# Reshaping a nanobody against a phage tail protein

The target is a phage tail protein from Hyphomicrobiales: MPWAAANCVSTSPIAGGVEITDDEYRAAIEGIANGKVVSIEGGVFALIDPPMPEHEAPQEPEPAPPTLEDYRAAIRAHVDATAQARLYDNAVSCASYLNSTNPVWAAEAQAFVAWRDAVWAYVFAELDKVQSGQREQPTVEQFVAELAAAVPMEWPP

The starting binder is a 122-residue nanobody: QVQLQESGGGLVQAGGSLRLSCAASGTDFSILLAGWYRQAPGKERELVASILSGGNTIYADSVKGRFTISRDNAKNTVYLQMNSLKPEDTAVYYCAVYVYERSGRPRIKWYWGQGTQVTVSS

Folding the sequences together gives this model.
Amino acid sequence: MPWAAANCVSTSPIAGGVEITDDEYRAAIEGIANGKVVSIEGGVFALIDPPMPEHEAPQEPEPAPPTLEDYRAAIRAHVDATAQARLYDNAVSCASYLNSTNPVWAAEAQAFVAWRDAVWAYVFAELDKVQSGQREQPTVEQFVAELAAAVPMEWPP
Amino acid sequence: QVQLQESGGGLVQAGGSLRLSCAASGTDFSILLAGWYRQAPGKERELVASILSGGNTIYADSVKGRFTISRDNAKNTVYLQMNSLKPEDTAVYYCAVYVYERSGRPRIKWYWGQGTQVTVSS
Repeated sequence: MPWAAANCVSTSPIAGGVEITDDEYRAAIEGIANGKVVSIEGGVFALIDPPMPEHEAPQEPEPAPPTLEDYRAAIRAHVDATAQARLYDNAVSCASYLNSTNPVWAAEAQAFVAWRDAVWAYVFAELDKVQSGQREQPTVEQFVAELAAAVPMEWPP
Repeated sequence: QVQLQESGGGLVQAGGSLRLSCAASGTDFSILLAGWYRQAPGKERELVASILSGGNTIYADSVKGRFTISRDNAKNTVYLQMNSLKPEDTAVYYCAVYVYERSGRPRIKWYWGQGTQVTVSS
């Protein structure tokens, strides 16, 4: 006469187990092979799905608050993208043309450097307001959108 | 709101000198980049000289060694000293400034002067 206990079956008696039929034993062997587990809750034999691990429930991790570096990285990406929209490789590349022998590139580099410096002046002024309680801290995305609207790049004619 | 006032143009004989001035006025602003452009009749407008707030300057090849751009931050004024003037320097000269305004809603924008005539006679 086969026996069942939590997570197992046997043809021999199991301490704390329940006696099961030959048909139930066969079903348990097949069920275990197919990813089921044996339950004896309330002294009743059953084949159930494995319980979900408590800490593997499908939850996204709670987002960490943004850091100063998250803001800096997003601002750098905005500055680089502005140069790339004018077909420069990035901000450093655009700025490198300050002394170019091509006067169009040199004039563009001057305007870009002036704009980039105004971007960071705006950023530090707004950071000071947040740190002094004069404004609520924006999200990274809100701040970059605000920055783009307040300090738009205007290339020379 | 920034306003520009240009001065210093006029008629001069070849070999002479003129000094153009462009005074900016307004509330809570900084001039980041300033320059002079010129346009002769029938020609495209061209950059003559420009200066960053940090001092980097650019000059057109045709004016190098003769013209000097400078700025006085206390007066928010940009100057173009034009020496050894030639008839081919005859044009309307425009001040252009790239300005960061902090009053009200912060913004950055180009402001252009109305132009001042420079005529260099033979």

Numbering is sequential along each chain and follows no antibody scheme. The target site centers on an alanine-rich helical face running from A106 past Q110 and W115 to K129. It also includes the loop around N99 and the chain's end, A149 to P157. The nanobody's binding loops CDR1 and CDR2 sit near target Q110 and A114, while CDR3 reaches from the helical face to the chain's end.

All structures and outcomes here are computed predictions, and none is confirmed by experiment.

## Mutant 1

Problem: What does Y98L in CDR3 do to the starting design?

Solution: It is computed to be unfavorable and is dropped. Tyrosine rests against target A111, A114, W115 and E154 and hydrogen-bonds to the E154 backbone. The shorter leucine only grazes A114 and E154, and binder I108 loses contact with target W115.

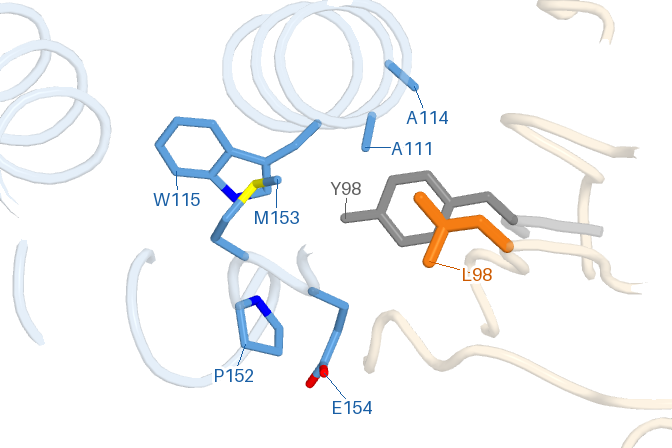
Y98L near target A111, A114 and E154, with the old side chain gray, the new one orange and target residues blue. These views use one predicted model apiece and draw its polar contacts as dashes; a bond that most other predictions lack is treated as absent in the text.

## Mutant 2

Problem: How does I108L in CDR3 fare?

Solution: It is predicted to be advantageous and becomes the best design so far. Leucine keeps target W115 and V151 and trades P152 for A118, so its branching may suit this nonpolar patch better. Elsewhere, binder I58 gains target A107, while binder L52 leaves target A114.

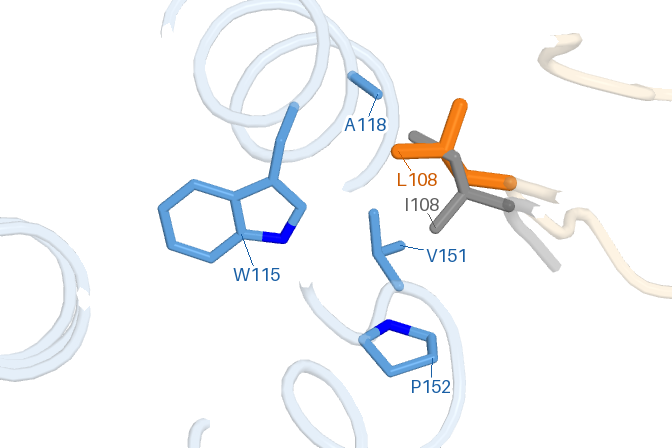
I108L beside target W115, A118, V151 and P152.

## Mutant 3

Problem: What follows from pairing Y100R and P106G in CDR3?

Solution: The pair is predicted to be severely damaging. Before, Y100 covers target A118 and A121, and P106 meets target Y122. The mutant cannot be placed reliably, leaving its contacts unknown. Charge on a nonpolar surface or a looser loop could be responsible.

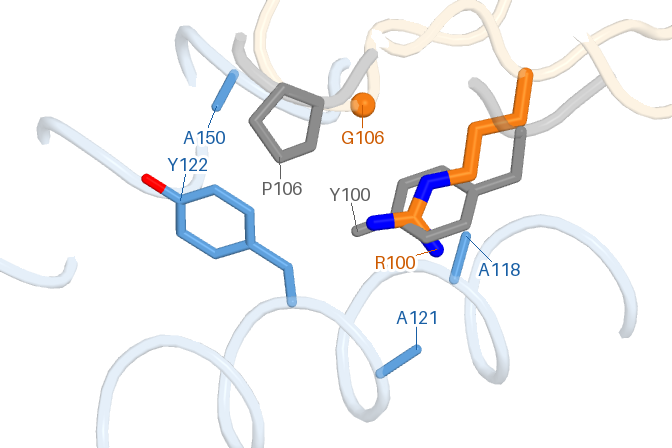
Y100R and P106G near target A118, A121 and Y122.

## Mutant 4

Problem: What about S50Q in CDR2 with R107W in CDR3?

Solution: This is computed to be strongly unfavorable, with no dependable binding arrangement. The original serine hydrogen-bonds to target Q110, and the arginine skims target A150. Both replacements add bulk, but neither can be blamed individually.

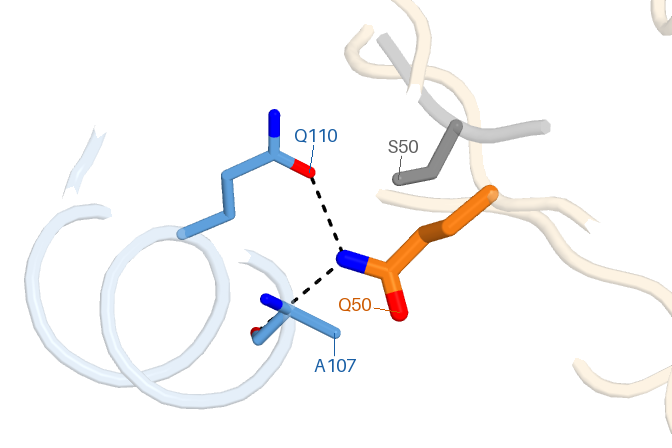
S50Q beside target A107 and Q110.

## Mutant 5

Problem: What is the effect of L32P in CDR1?

Solution: It is predicted to be tolerated, with essentially no change, so leucine stays. Leucine touches target A114 and A118, and proline only A114. A new backbone hydrogen bond from binder W110 to target E154 may offset the loss.

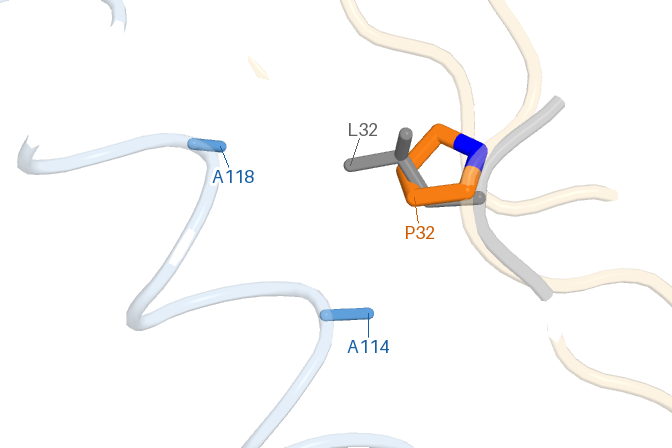
L32P beside target A114 and A118.

## Mutant 6

Problem: How do N56I in CDR2 and Y98L fare together?

Solution: They are computed to be unfavorable. Isoleucine keeps a backbone hydrogen bond to target Q110 but cannot make asparagine's side-chain bonds to target N99 and Q110. Leucine gives up tyrosine's close packing and its bond to target E154. This mutant alone cannot separate the two effects.

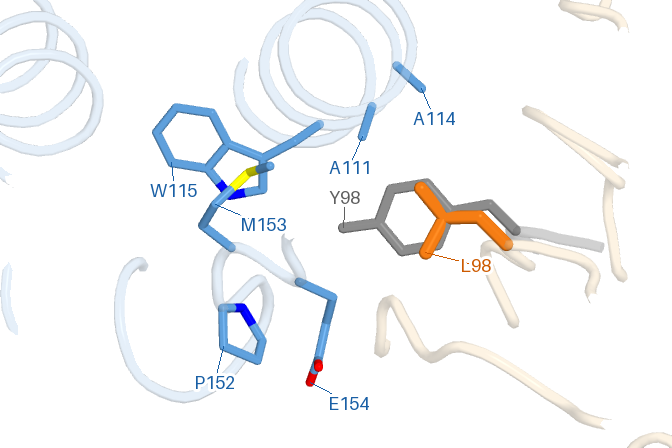
Y98L near target A111, A114 and E154.

## Mutant 7

Problem: What happens with Y100L?

Solution: The replacement is predicted to be severely damaging. Tyrosine lies across target A118 and A121, whereas leucine hardly reaches A118. Alanines project very little, so covering them probably takes a long, broad side chain. A new hydrogen bond from binder R105 to target Y122 does not compensate.

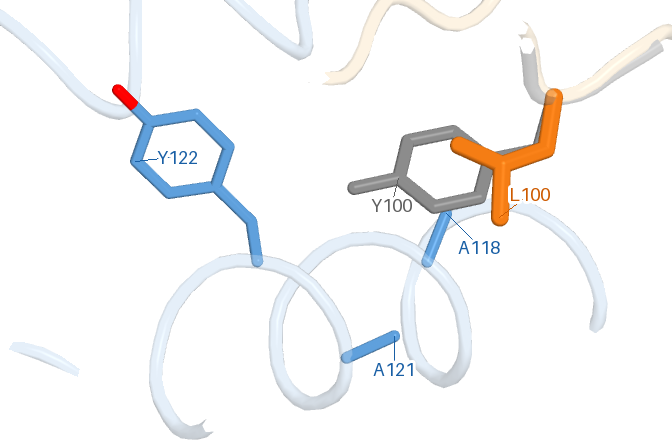
Y100L beside target A118, A121 and Y122.

## Mutant 8

Problem: What do Y98D and Y100N do in combination?

Solution: They are computed to be strongly unfavorable, and no trustworthy complex emerges. The two rings normally cover target A111, A114, A118 and A121. Short charged or polar side chains are presumably poor partners for these methyl groups.

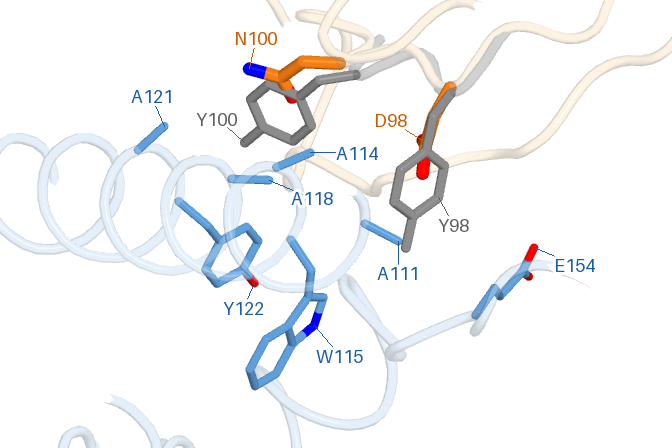
Y98D and Y100N laid onto the earlier design's pose, near target A111, A114, A118 and A121.

## Mutant 9

Problem: What does Y98L alone do now that the binder carries L108?

Solution: Here it is predicted to be tolerated, about level with the best design so far, and is not kept. Leucine only brushes target A111 and A114 and loses the bond to E154, so the contacts do not explain the difference from mutant 1. The result points to N56I as the likely liability in mutant 6.

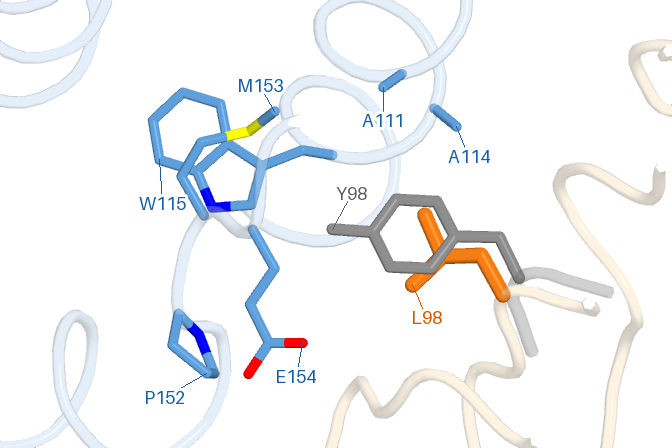
Y98L near target A111, A114, W115 and E154.

## Mutant 10

Problem: How does the design respond to I58E in CDR2?

Solution: Glutamate is predicted to be severely damaging, leaving the binder's position uncertain. Isoleucine sits against target A106, A107 and Q110. Burying a carboxylate there would likely strip away its water without supplying a positive partner.

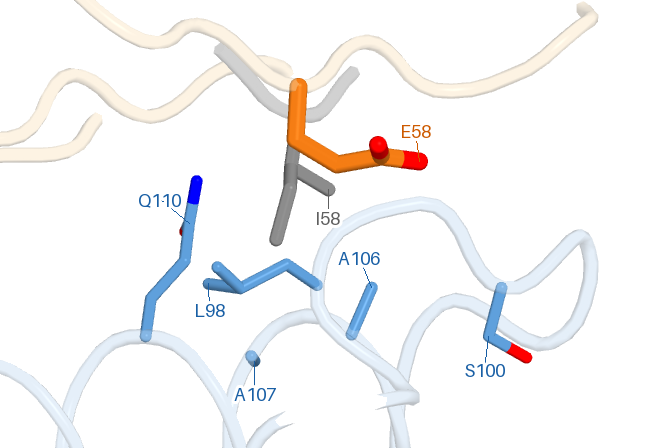
I58E beside target A106, A107 and Q110.

## Mutant 11

Problem: What comes of Y98F with R105G in CDR3?

Solution: The pair is computed to be strongly favorable and gives the best design so far. Phenylalanine keeps target A111 and A114 but loses E154, hydrogen bond included. R105 has no stable contact, and glycine just grazes target A150. Binder P106 shifts from target Y122 to P152, while binder R107 settles against Y122 despite nearing the like-charged target K129. Glycine may let the loop rearrange, but the credit cannot be divided between the replacements.

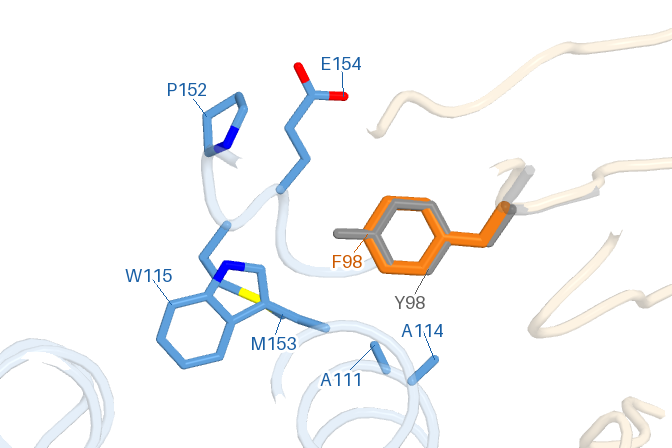
Y98F near target A111, A114 and E154.

## Mutant 12

Problem: What does I58Y bring about?

Solution: It is computed to be strongly unfavorable. Tyrosine retains target A106 and Q110 and adds target N99 and a hydrogen bond to the target S100 backbone. However, binder L32, Y37 and L52 lose target A114, P157 and Q110, respectively. The larger ring may gain local contacts by displacing the rest of the binder.

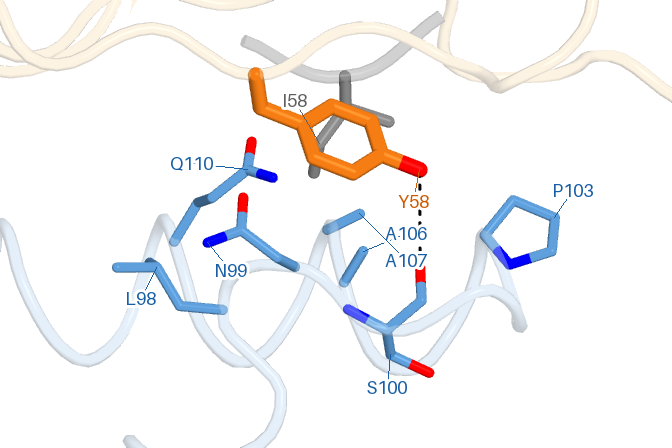
I58Y beside target N99, S100, A106 and Q110.

## Mutant 13

Problem: How do L33V in CDR1 and I58Q fare?

Solution: Together they are predicted to be severely damaging, with no reliable placement. L33 normally contacts target Q110 and A111, and I58 contacts target A106 and Q110. Shortening one and making the other polar may disrupt packing around Q110, though their separate shares are unknown.

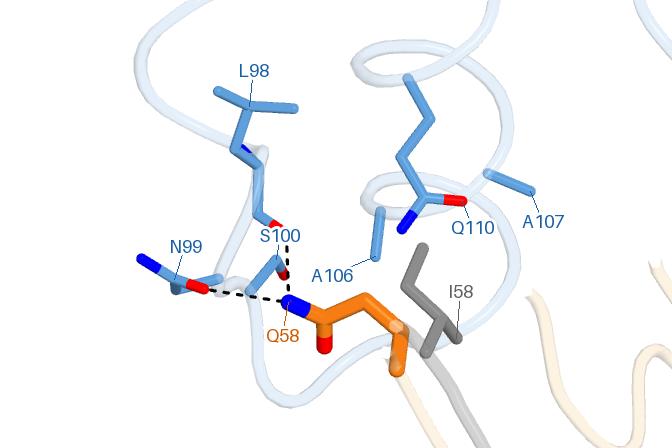
I58Q near target A106, A107 and Q110.

## Mutant 14

Problem: What is the result of L32Y?

Solution: Tyrosine is computed to be unfavorable. It keeps leucine's contacts with target A114 and A118 and adds D117, while binder Y100 gains target Y122. These added contacts do not account for the decline.

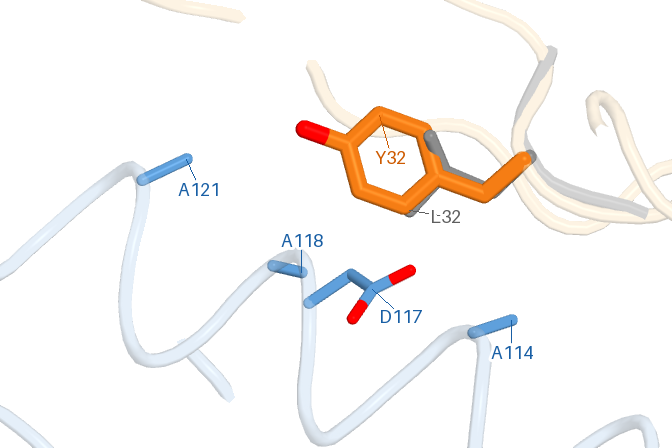
L32Y beside target A114, D117 and A118.

## Mutant 15

Problem: What happens with L108N?

Solution: This is predicted to be severely damaging. Of leucine's target partners W115, A118 and V151, asparagine keeps only V151, adding a hydrogen bond to the P152 backbone. Binder F98 also trades target A111 for W115. The polar bond appears to be a poor substitute for nonpolar packing.

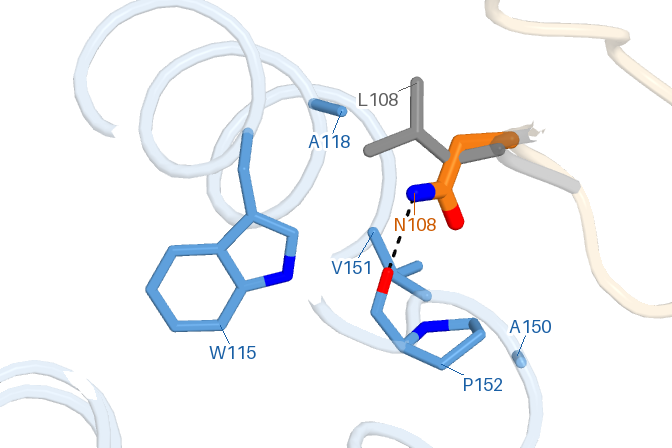
L108N among target W115, A118, V151 and P152.

## Mutant 16

Problem: How does P106V affect the design?

Solution: Valine is predicted to be advantageous and joins the best design so far. Like proline, it rests on target P152. Meanwhile, binder Y100 gains target A121 and a hydrogen bond to the target Y122 backbone. Removing proline's constraint may help CDR3 settle.

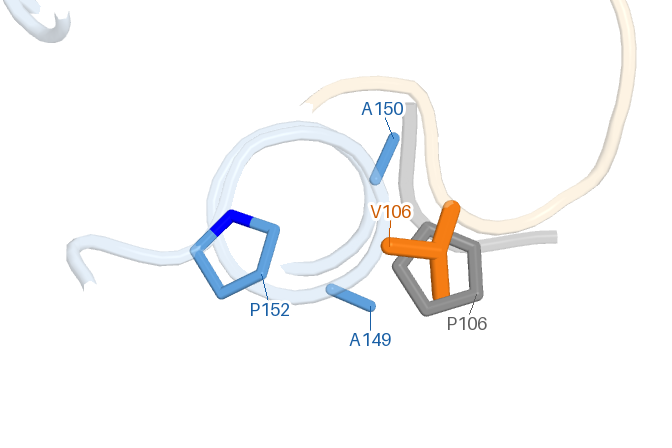
P106V beside target A149, A150 and P152.

## Mutant 17

Problem: What do N56R and I58R do together?

Solution: They are computed to be strongly unfavorable, and the new contacts cannot be established. N56 normally hydrogen-bonds to target N99 and Q110, while I58 covers target A106, A107 and Q110. Two long, charged side chains probably fit this area poorly.

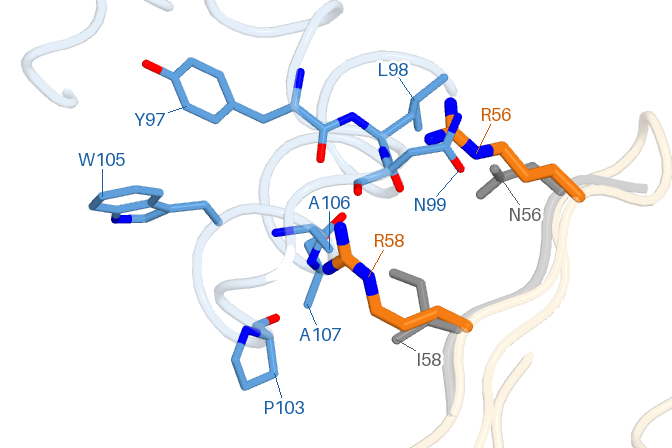
N56R and I58R laid onto the earlier design's pose, near target N99, A106 and A107.

## The resulting design

The overall best is mutant 16, which carries Y98F, R105G, P106V and I108L. It is computed to be far more favorable than the start, and its interface is predicted with confidence.

Its sequence is: QVQLQESGGGLVQAGGSLRLSCAASGTDFSILLAGWYRQAPGKERELVASILSGGNTIYADSVKGRFTISRDNAKNTVYLQMNSLKPEDTAVYYCAVFVYERSGGVRLKWYWGQGTQVTVSS

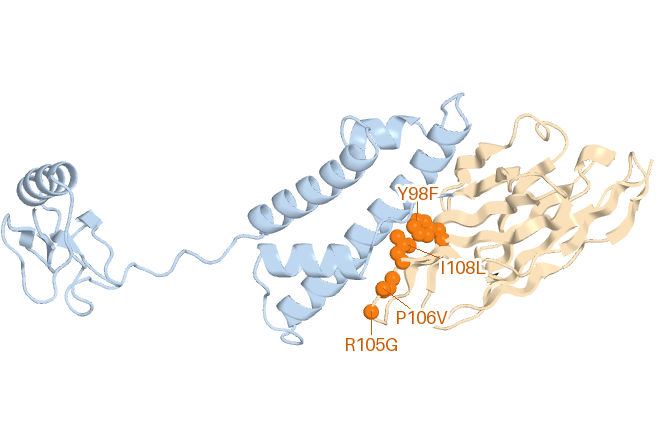
The final complex, with the target pale blue, the binder pale orange and side chains that differ from the start as orange spheres.

## What this target wants from a binder

Along the target's alanine-rich face, the predictions favor aromatic rings at binder positions 98 and 100. F98 covers target A111 and A114 without needing a hydroxyl, although leucine is tolerated there in one background. Y100 spans target A118 to Y122, and every mutant replacing it fares much worse. Binder position 108 does best with leucine against target W115, A118 and V151. Nearby, the predictions favor binder V106 and also G105, which is tested only alongside F98.

Around target Q110, the favored design combines hydrogen bonds from binder S50 and N56 with medium-sized nonpolar side chains at L33, L52 and I58. Binder Y37, W110 and W112 contact the target's end, from E154 to P157, but their importance is untested.

The predictions argue against charge or a bulky ring at binder position 58, tyrosine at 32, and a polar side chain at 108. Extra contacts alone do not ensure a better result: the predictions favor side chains that fit locally while preserving packing across the whole site.